A lone tryptophan sits near the end of a helix in the Listeria mobilization protein, at one edge of the site considered here. From there the site runs through a short loop and along helices that mix hydrophobic and charged side chains.

The target sequence, which may be one domain of the protein: MKQQEEAVRRRIEKQRELEEVEREFRQLKRQQDDLLSRIGNAWRGNHSENRLGAIALDLAQEQRMTQKKLYNLDDQLQAEHKQAKADVEQAKEAKSDATH

The starting binder, a 126-residue nanobody: EVQLVESGGGLVQPGGSLRLSCAASGRTSSTIIMAWYRQAPGKGRELVAGIISYGYTEYADSVKGRFTISRDNAKNTLYLQMNSLRPEDTAVYYCVALTKDTDGGRYSDGILTPYWGQGTLVTVSS

Predicted complex (target, then binder):
């Protein structure tokens, strides 16, 4: 009972974390798209933005860290779902054997 | 994937010159920015020079007038010509390519991904 309640709580927390990191990922991608647009505009007549390359790299590295978090959380949630599905199937087999 | 291999580092006296090369291979057609970064002992990485696919270049203030970034599109090779070298230029120099990925993965499609070389050491010393 207490272990099952704790496991459910941890799963809910992990799902919330995934959703939060997905929001961060989308925000960073929007920032990358904005940056690429600014780079294009700077080419047309404004050289005062000397740090666009450095900013683009920093943003790309932050996005890569967020991407790694997402894949890791997704893998953990998928592994938990696969285990839960296997447990249900094992219980079904045990019940079927008991009826005969 | 983009692979980058730097070459041309070495030991040089103050006031000397050195030319770094970065050979790029793999899926290079989506590369938007190529750059040289450097990292001196005990310091963070800093931008030295960058070139954008439309030919725009940017330089750190500390290297303006001394360093020139260029790219040979036929060879997929990035260059850094370093003149009037100073002891402060001593660092490991890294090539980086920022490439827009289009592989369609759940968290990878359409993002700008950095690919780094292993670095080449430049030592400016008497």
């Amino acid at each position: 009972m207490k272990q099952q309640e704790e496991a459910v709580r941890r799963r809910i927390e992990k799902q919330r974390e995934l959703e939060e990191v997905e929001r961060e990922f989308r925000q960073l991608k929007r920032q990358q798209d904005d940056l690429l647009s600014r780079i294009g505009n700077a080419w047309r007549g404004n050289h005062s933005e000397n740090r666009l390359g450095a900013i683009a790299l920093d943003l790309a590295q932050e996005q890569r860290m967020t991407q790694k978090k997402l894949y890791n959380l997704d893998d953990q949630l998928q592994a938990e779902h696969k285990q839960a599905k296997a447990d249900v199937e094992q219980a079904k087999e045990a019940k079927s054997d008991a009826t005969h | 994937e983009v692979q980058l291999v730097e070459s041309g580092g070495g030991l040089v006296q103050p006031g000397g010159s050195l030319r770094l090369s970065c050979a790029a291979s793999g899926r290079t057609s989506s590369t938007i920015i190529m750059a040289w970064y450097r990292q001196a002992p005990g310091k963070g990485r800093e931008l030295v020079a960058g070139i954008i696919s439309y030919g725009y270049t940017e330089y750190a203030d500390s290297v303006k007038g001394r360093f020139t970034i260029s790219r040979d599109n036929a060879k997929n090779t990035l260059y850094l010509q370093m003149n009037s070298l100073r002891p402060e230029d001593t660092a490991v120099y890294y090539c980086v390519a920022l490439t827009k990925d289009t592989d369609g993965g759940r968290y990878s499609d359409g993002i700008l991904t950095p690919y780094w070389g292993q670095g080449t050491l430049v030592t400016v010393s008497s």

Everything said here about binding is inferred from predicted structures, and neither structures nor outcomes were measured. Numbering is sequential along each chain and follows no antibody scheme. Mutations are always in the binder, and each design is built on the current lead, initially the starting nanobody.

## Design 1

Y56L/E58D/S108F alters CDR2, where Y56 lies against target W43 and H47 and E58 hydrogen-bonds to the backbone of target L52 and G53. In CDR3, S108 grazes target Q67 and Y71. Following these mutations, the target is predicted to be bound far worse. No reliable pose emerges, so the cause is unclear, and the starting design stays.

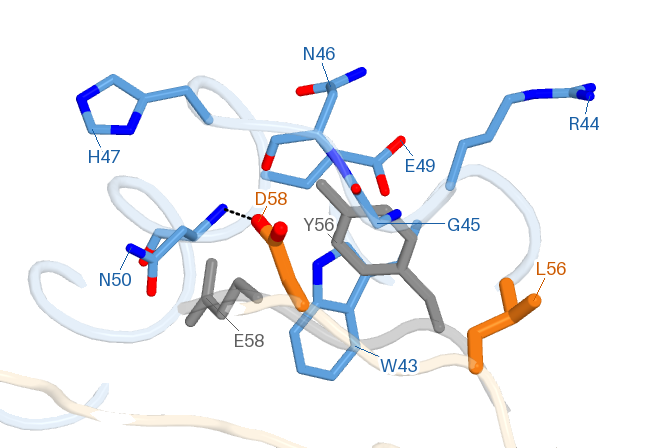
E58D and Y56L near target W43, H47 and N50, with old side chains gray, new ones orange and target residues blue. In every panel, a dashed line is a polar contact in that particular model; the discussion ignores those that don't recur across predictions.

## Design 2

I33V/L98V/S108Q changes CDR1's I33, which brushes target I39, G53 and A56; CDR3's L98, which rests on target A56 and L57; and the lightly engaged S108. Placed in the current lead, the set shifts predicted binding favorably and is carried forward.

V33 settles against target G53, V98 keeps target L57, and Q108 remains peripheral. Binder I52, K100 and D109 gain contacts with target L52, L36 and K29, respectively, while some others lapse. The smaller valines may let the helix seat more closely, though no mutation is isolated.

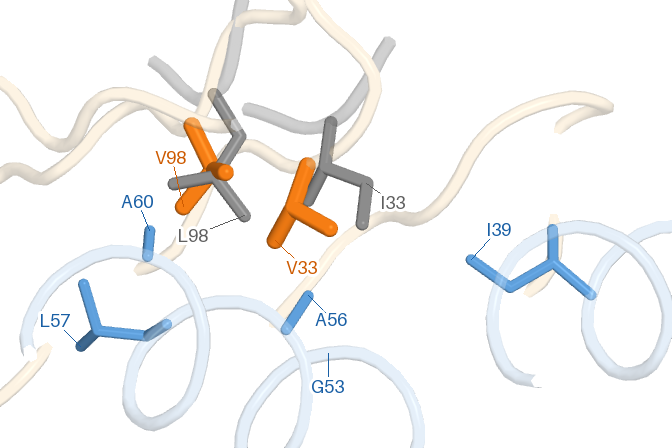
L98V and I33V beside target G53, A56 and L57.

## Design 3

I111V/L112V shortens two CDR3 residues. I111 contacts target F25, K29 and Q63, while L112 contacts target Q32, L59 and A60 and makes a backbone hydrogen bond to Q63. The predicted outcome is a large loss of affinity. The complex cannot be modelled with confidence, perhaps because valines are too short to span the two helices.

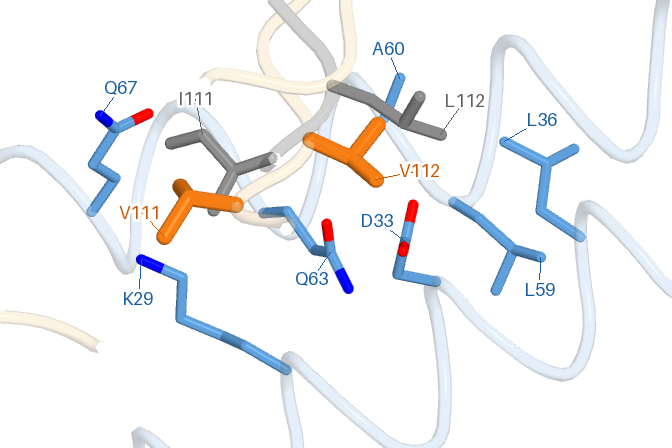
L112V and I111V among target K29, L59, A60 and Q63.

## Design 4

V33H/I111L/P114T replaces V33 on target G53, I111 on target F25, K29 and Q63, and P114 on target A60, Q61 and R64. Following this change, the target is expected to be bound far worse than by the current lead.

H33 and L111 keep the same partners, but T114 moves to target L57, and CDR2 loses contacts with target L52 and G53. A bulkier residue 33 or the missing proline may disturb the seating.

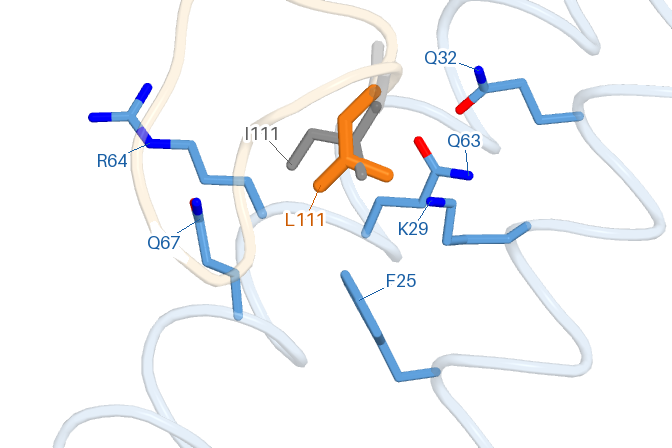
I111L beside target F25, K29 and Q63.

## Design 5

Y54D/E58G removes Y54's ring from target I39 and W43, along with the E58 carboxylate that hydrogen-bonds to the target backbone from R51 to A54. In the current lead, the pair shifts predicted binding very unfavorably. No dependable pose remains, plausibly because CDR2 gives up hydrophobic and polar anchoring together.

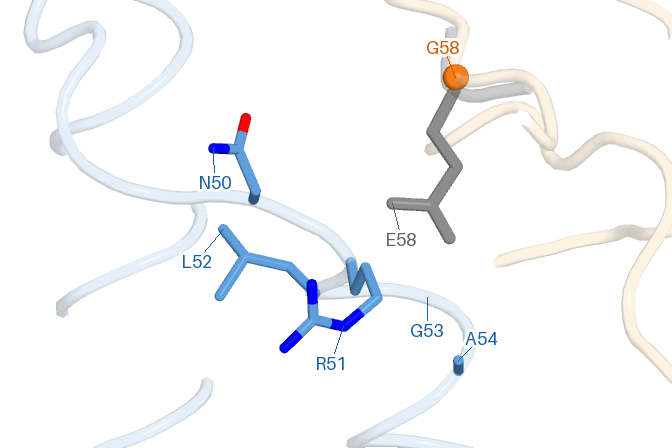
E58G laid onto the earlier design's pose, near target N50 through A54.

## Design 6

E58D/G105P/Y107L shortens E58 at that backbone and replaces G105, which has no lasting contact. Y107 nestles against target F25, L70 and Y71 and hydrogen-bonds to target E22, D74 and, through its backbone, Q67. The computed result is a large loss of affinity, with no settled pose. Shorter reach, the lost phenol or a constrained loop could each contribute.

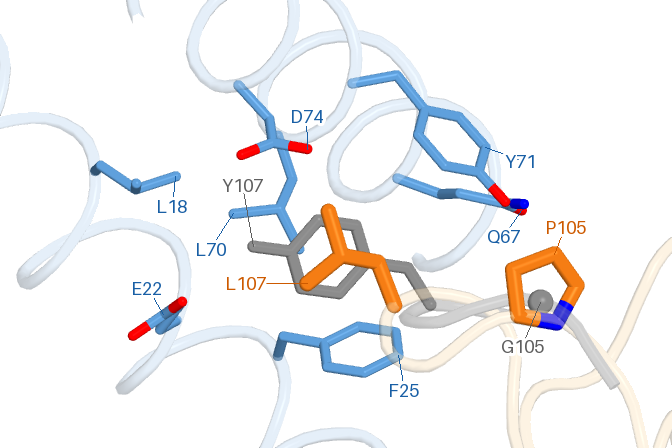
Y107L and G105P near target E22, F25, Y71 and D74.

## Design 7

E58R/R106K reverses the charge of E58, which lies against target R51, and replaces R106, which forms salt bridges with target E22 and D74. Following these mutations, the target is predicted to be bound worse.

R58 hydrogen-bonds to target N50 but brings positive charge close to target R51, and the backbone bonds are gone. K106 bridges only to target D74, and binder I52 loses its packing. Either substitution could explain the decline.

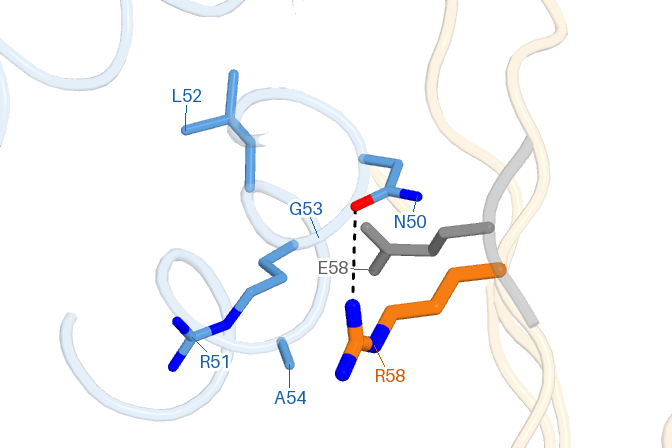
E58R beside target N50, R51 and L52.

## Design 8

I52K/D101W replaces I52, which contacts target I39, L52 and G53, and D101, which pairs with target R64. Introduced into the current lead, it shifts modelled binding sharply for the worse. K52 retains only target L52, and W101 finds no consistent partner. The likely costs are a charge in a hydrophobic patch and a lost salt bridge.

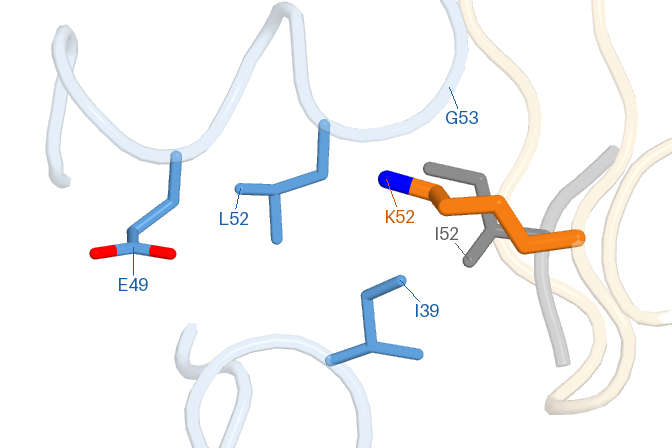
I52K near target I39, L52 and G53.

## Design 9

S53L/Y56L changes S53, which skims target I39, and Y56, which in the current lead hydrogen-bonds to the backbone of target E49. The predicted outcome is a gain of affinity, and this becomes the current lead.

L53 now rests on target I39 and L56 on target A42 and W43, although binder I52 leaves target G53. Fuller coverage of this hydrophobic patch probably helps. Y56L also appeared in design 1, so that loss may reflect its companions or the earlier background.

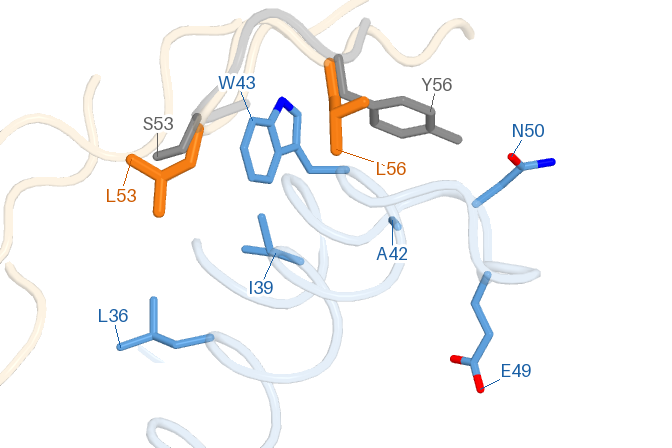
Y56L and S53L beside target I39, A42 and W43.

## Design 10

E58A/T113S trims E58, still bonded to the target backbone from R51 to A54, and T113, which only brushes target A60 and R64. With these mutations, the target is expected to be bound far worse, and the binder's placement becomes uncertain. Since T113S is conservative and peripheral, losing the glutamate's hydrogen bonds is the likelier cause, though unproven.

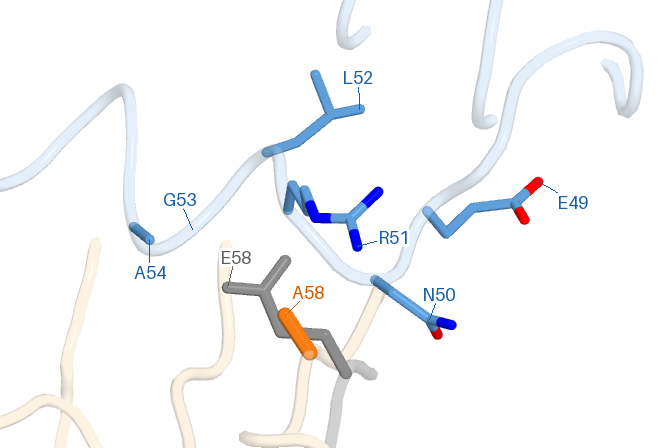
E58A near target R51, L52, G53 and A54.

## Design 11

I32W/Y54V/Y107M enlarges I32, in faint contact with target L36 and A56, and removes the tyrosine rings facing target I39 and W43 and target F25, L70 and Y71. Placed in the current lead, it shifts predicted binding very unfavorably. No convincing pose is found. Lost aromatic packing and crowding by tryptophan are both plausible causes.

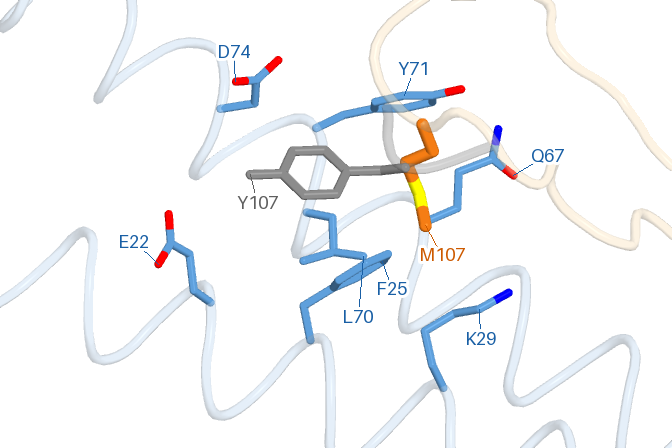
Y107M among target E22, F25, L70 and Y71.

## Design 12

E58K/Y107S/I111H changes E58 beside target R51, together with Y107 and I111, which both lean on target F25. The prediction is a large loss of affinity, without a trustworthy pose. Lysine may be repelled by target R51, while the polar replacements may cover target F25 poorly.

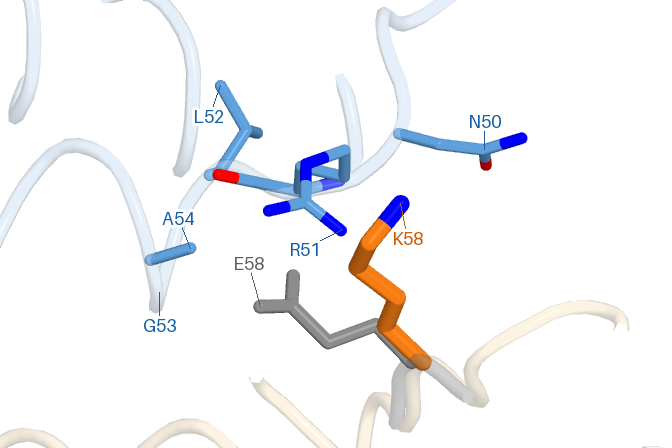
E58K laid onto the earlier design's pose, near target R51, L52 and G53.

## Design 13

Y107W/G110A enlarges Y107, which hydrogen-bonds to target E22 from its place against target F25, L70 and Y71, and G110, whose backbone bonds to target Q32. Following this change, the target is predicted to be bound far worse. The binder has no well-defined placement. The indole may not fit, or alanine may alter the loop's turn.

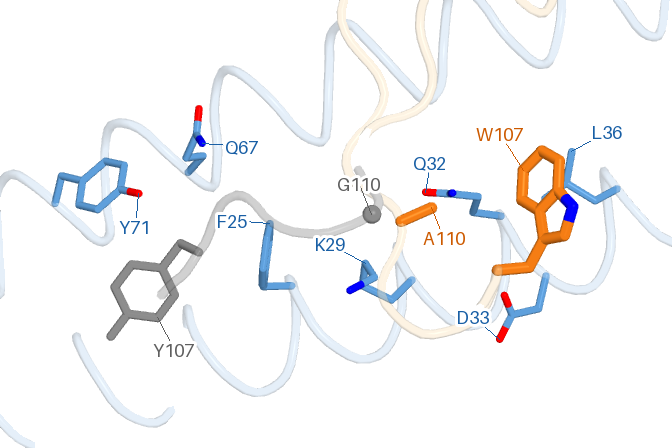
Y107W and G110A laid onto the earlier design's pose, near target F25, Q32 and Y71.

## Design 14

V96I/G110T/L112A alters V96 on target L57, G110 at target Q32, and L112 against target Q32, L59 and A60. In the current lead, the combination moves computed binding steeply downward and leaves the pose unresolved. Removing most of the leucine could leave a cavity, though the other mutations may also matter.

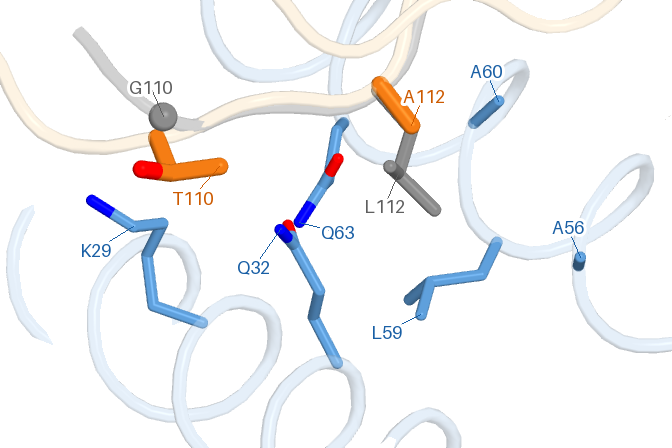
L112A and G110T laid onto the earlier design's pose, near target Q32, L59 and A60.

## Design 15

Y54G/V98L takes Y54's ring away from target I39 and W43 and restores leucine where V98 meets target L57. The predicted outcome is a large loss of affinity.

L98 adds contacts with target A56 and A60, but G54 scarcely reaches target W43. Binder L56 also loses that tryptophan, and binder I52 loses target I39, suggesting that the tyrosine supports its neighbors' packing.

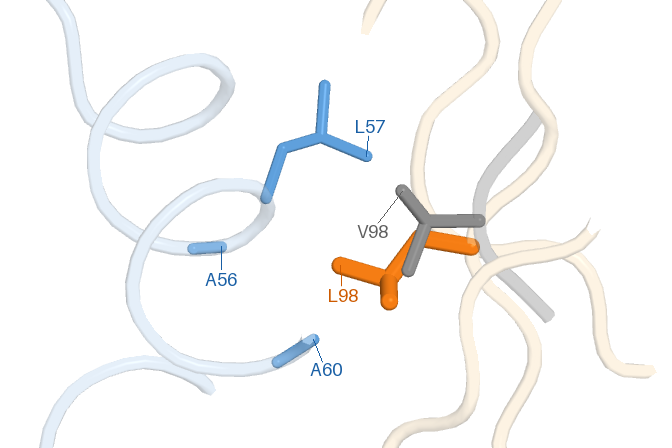
V98L beside target A56, L57 and A60.

## Design 16

L56G/G110E/I111L changes L56 on target A42 and W43, G110 at target Q32, and I111 on target F25, K29 and Q63. Following these mutations, the target is expected to be bound worse.

G56 has no stable contact, and L111 trades target K29 for R64. E110 keeps the backbone bond to target Q32, so that bond does not require glycine. Uncovering target W43 is one plausible cost.

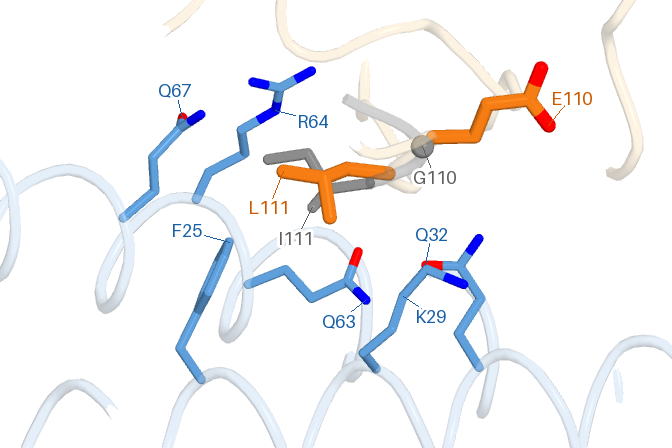
I111L and G110E near target F25, Q32, Q63 and R64.

## Design 17

Y54F/T113D removes the hydroxyl from Y54, which lies on target I39 and W43, and puts an acid where T113 grazes target A60 and R64. Placed in the current lead, it shifts predicted binding very unfavorably. No credible pose results, and the earlier contacts do not explain so large an effect.

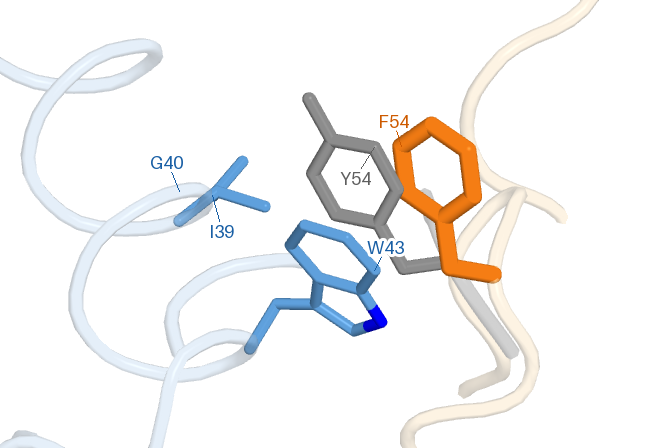
Y54F laid onto the earlier design's pose, near target I39, G40 and W43.

## Design 18

V33L/V98L/T113V enlarges the valines on target G53 and L57 and replaces T113, at the fringe of target A60 and R64. The predicted outcome is a loss of affinity.

L33 keeps target G53, L98 adds target A56 and A60, and V113 stays marginal. Binder L112, however, loses target A60 and its bond to target Q63. Extra bulk may hold the helix away from CDR3.

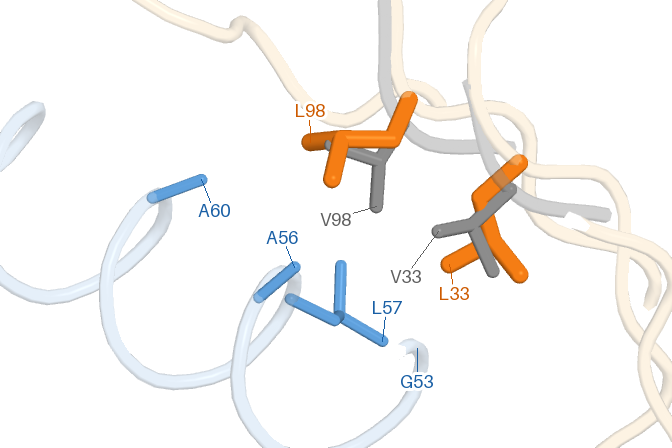
V98L and V33L beside target G53, A56, L57 and A60.

## What this target wants

The best design overall is design 9, carrying I33V/S53L/Y56L/L98V/S108Q. It is predicted to bind far better than the start, with moderate confidence in the modelled interface.

Its sequence: EVQLVESGGGLVQPGGSLRLSCAASGRTSSTIVMAWYRQAPGKGRELVAGIILYGLTEYADSVKGRFTISRDNAKNTLYLQMNSLRPEDTAVYYCVAVTKDTDGGRYQDGILTPYWGQGTLVTVSS

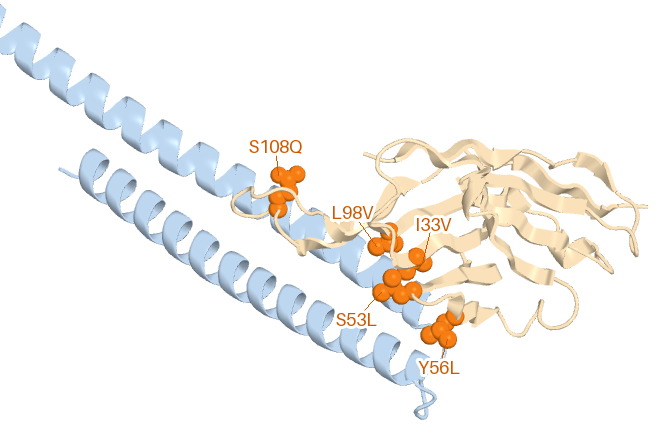
The whole final complex, with the target pale blue, the binder pale orange and side chains that differ from the start as orange spheres.

Because every design combines mutations, preferences at single positions are inferences. In CDR2, the predictions favor hydrophobic cover for target I39, A42 and W43, supplied by binder I52, L53, Y54 and L56. They also favor glutamate at binder position 58, where a carboxylate can accept hydrogen bonds from the target backbone at the start of a helix. Every design replacing E58 or Y54 fares worse, even with aspartate or phenylalanine.

In CDR3, the predictions favor R106 paired with target D74, and Y107 combining aromatic packing with a hydrogen bond to target E22. They favor full-sized aliphatic side chains at binder I111 and L112 to span the helices, and compact valines at binder positions 33 and 98 facing target G53 and L57, the latter also covered by binder Y37, V96 and W116.

The changes to avoid, on these predictions, are positive charge at binder positions 52 and 58, replacement of either anchoring tyrosine, shortening at 111 or 112, and added bulk at 33 and 98, even where it brings more contacts.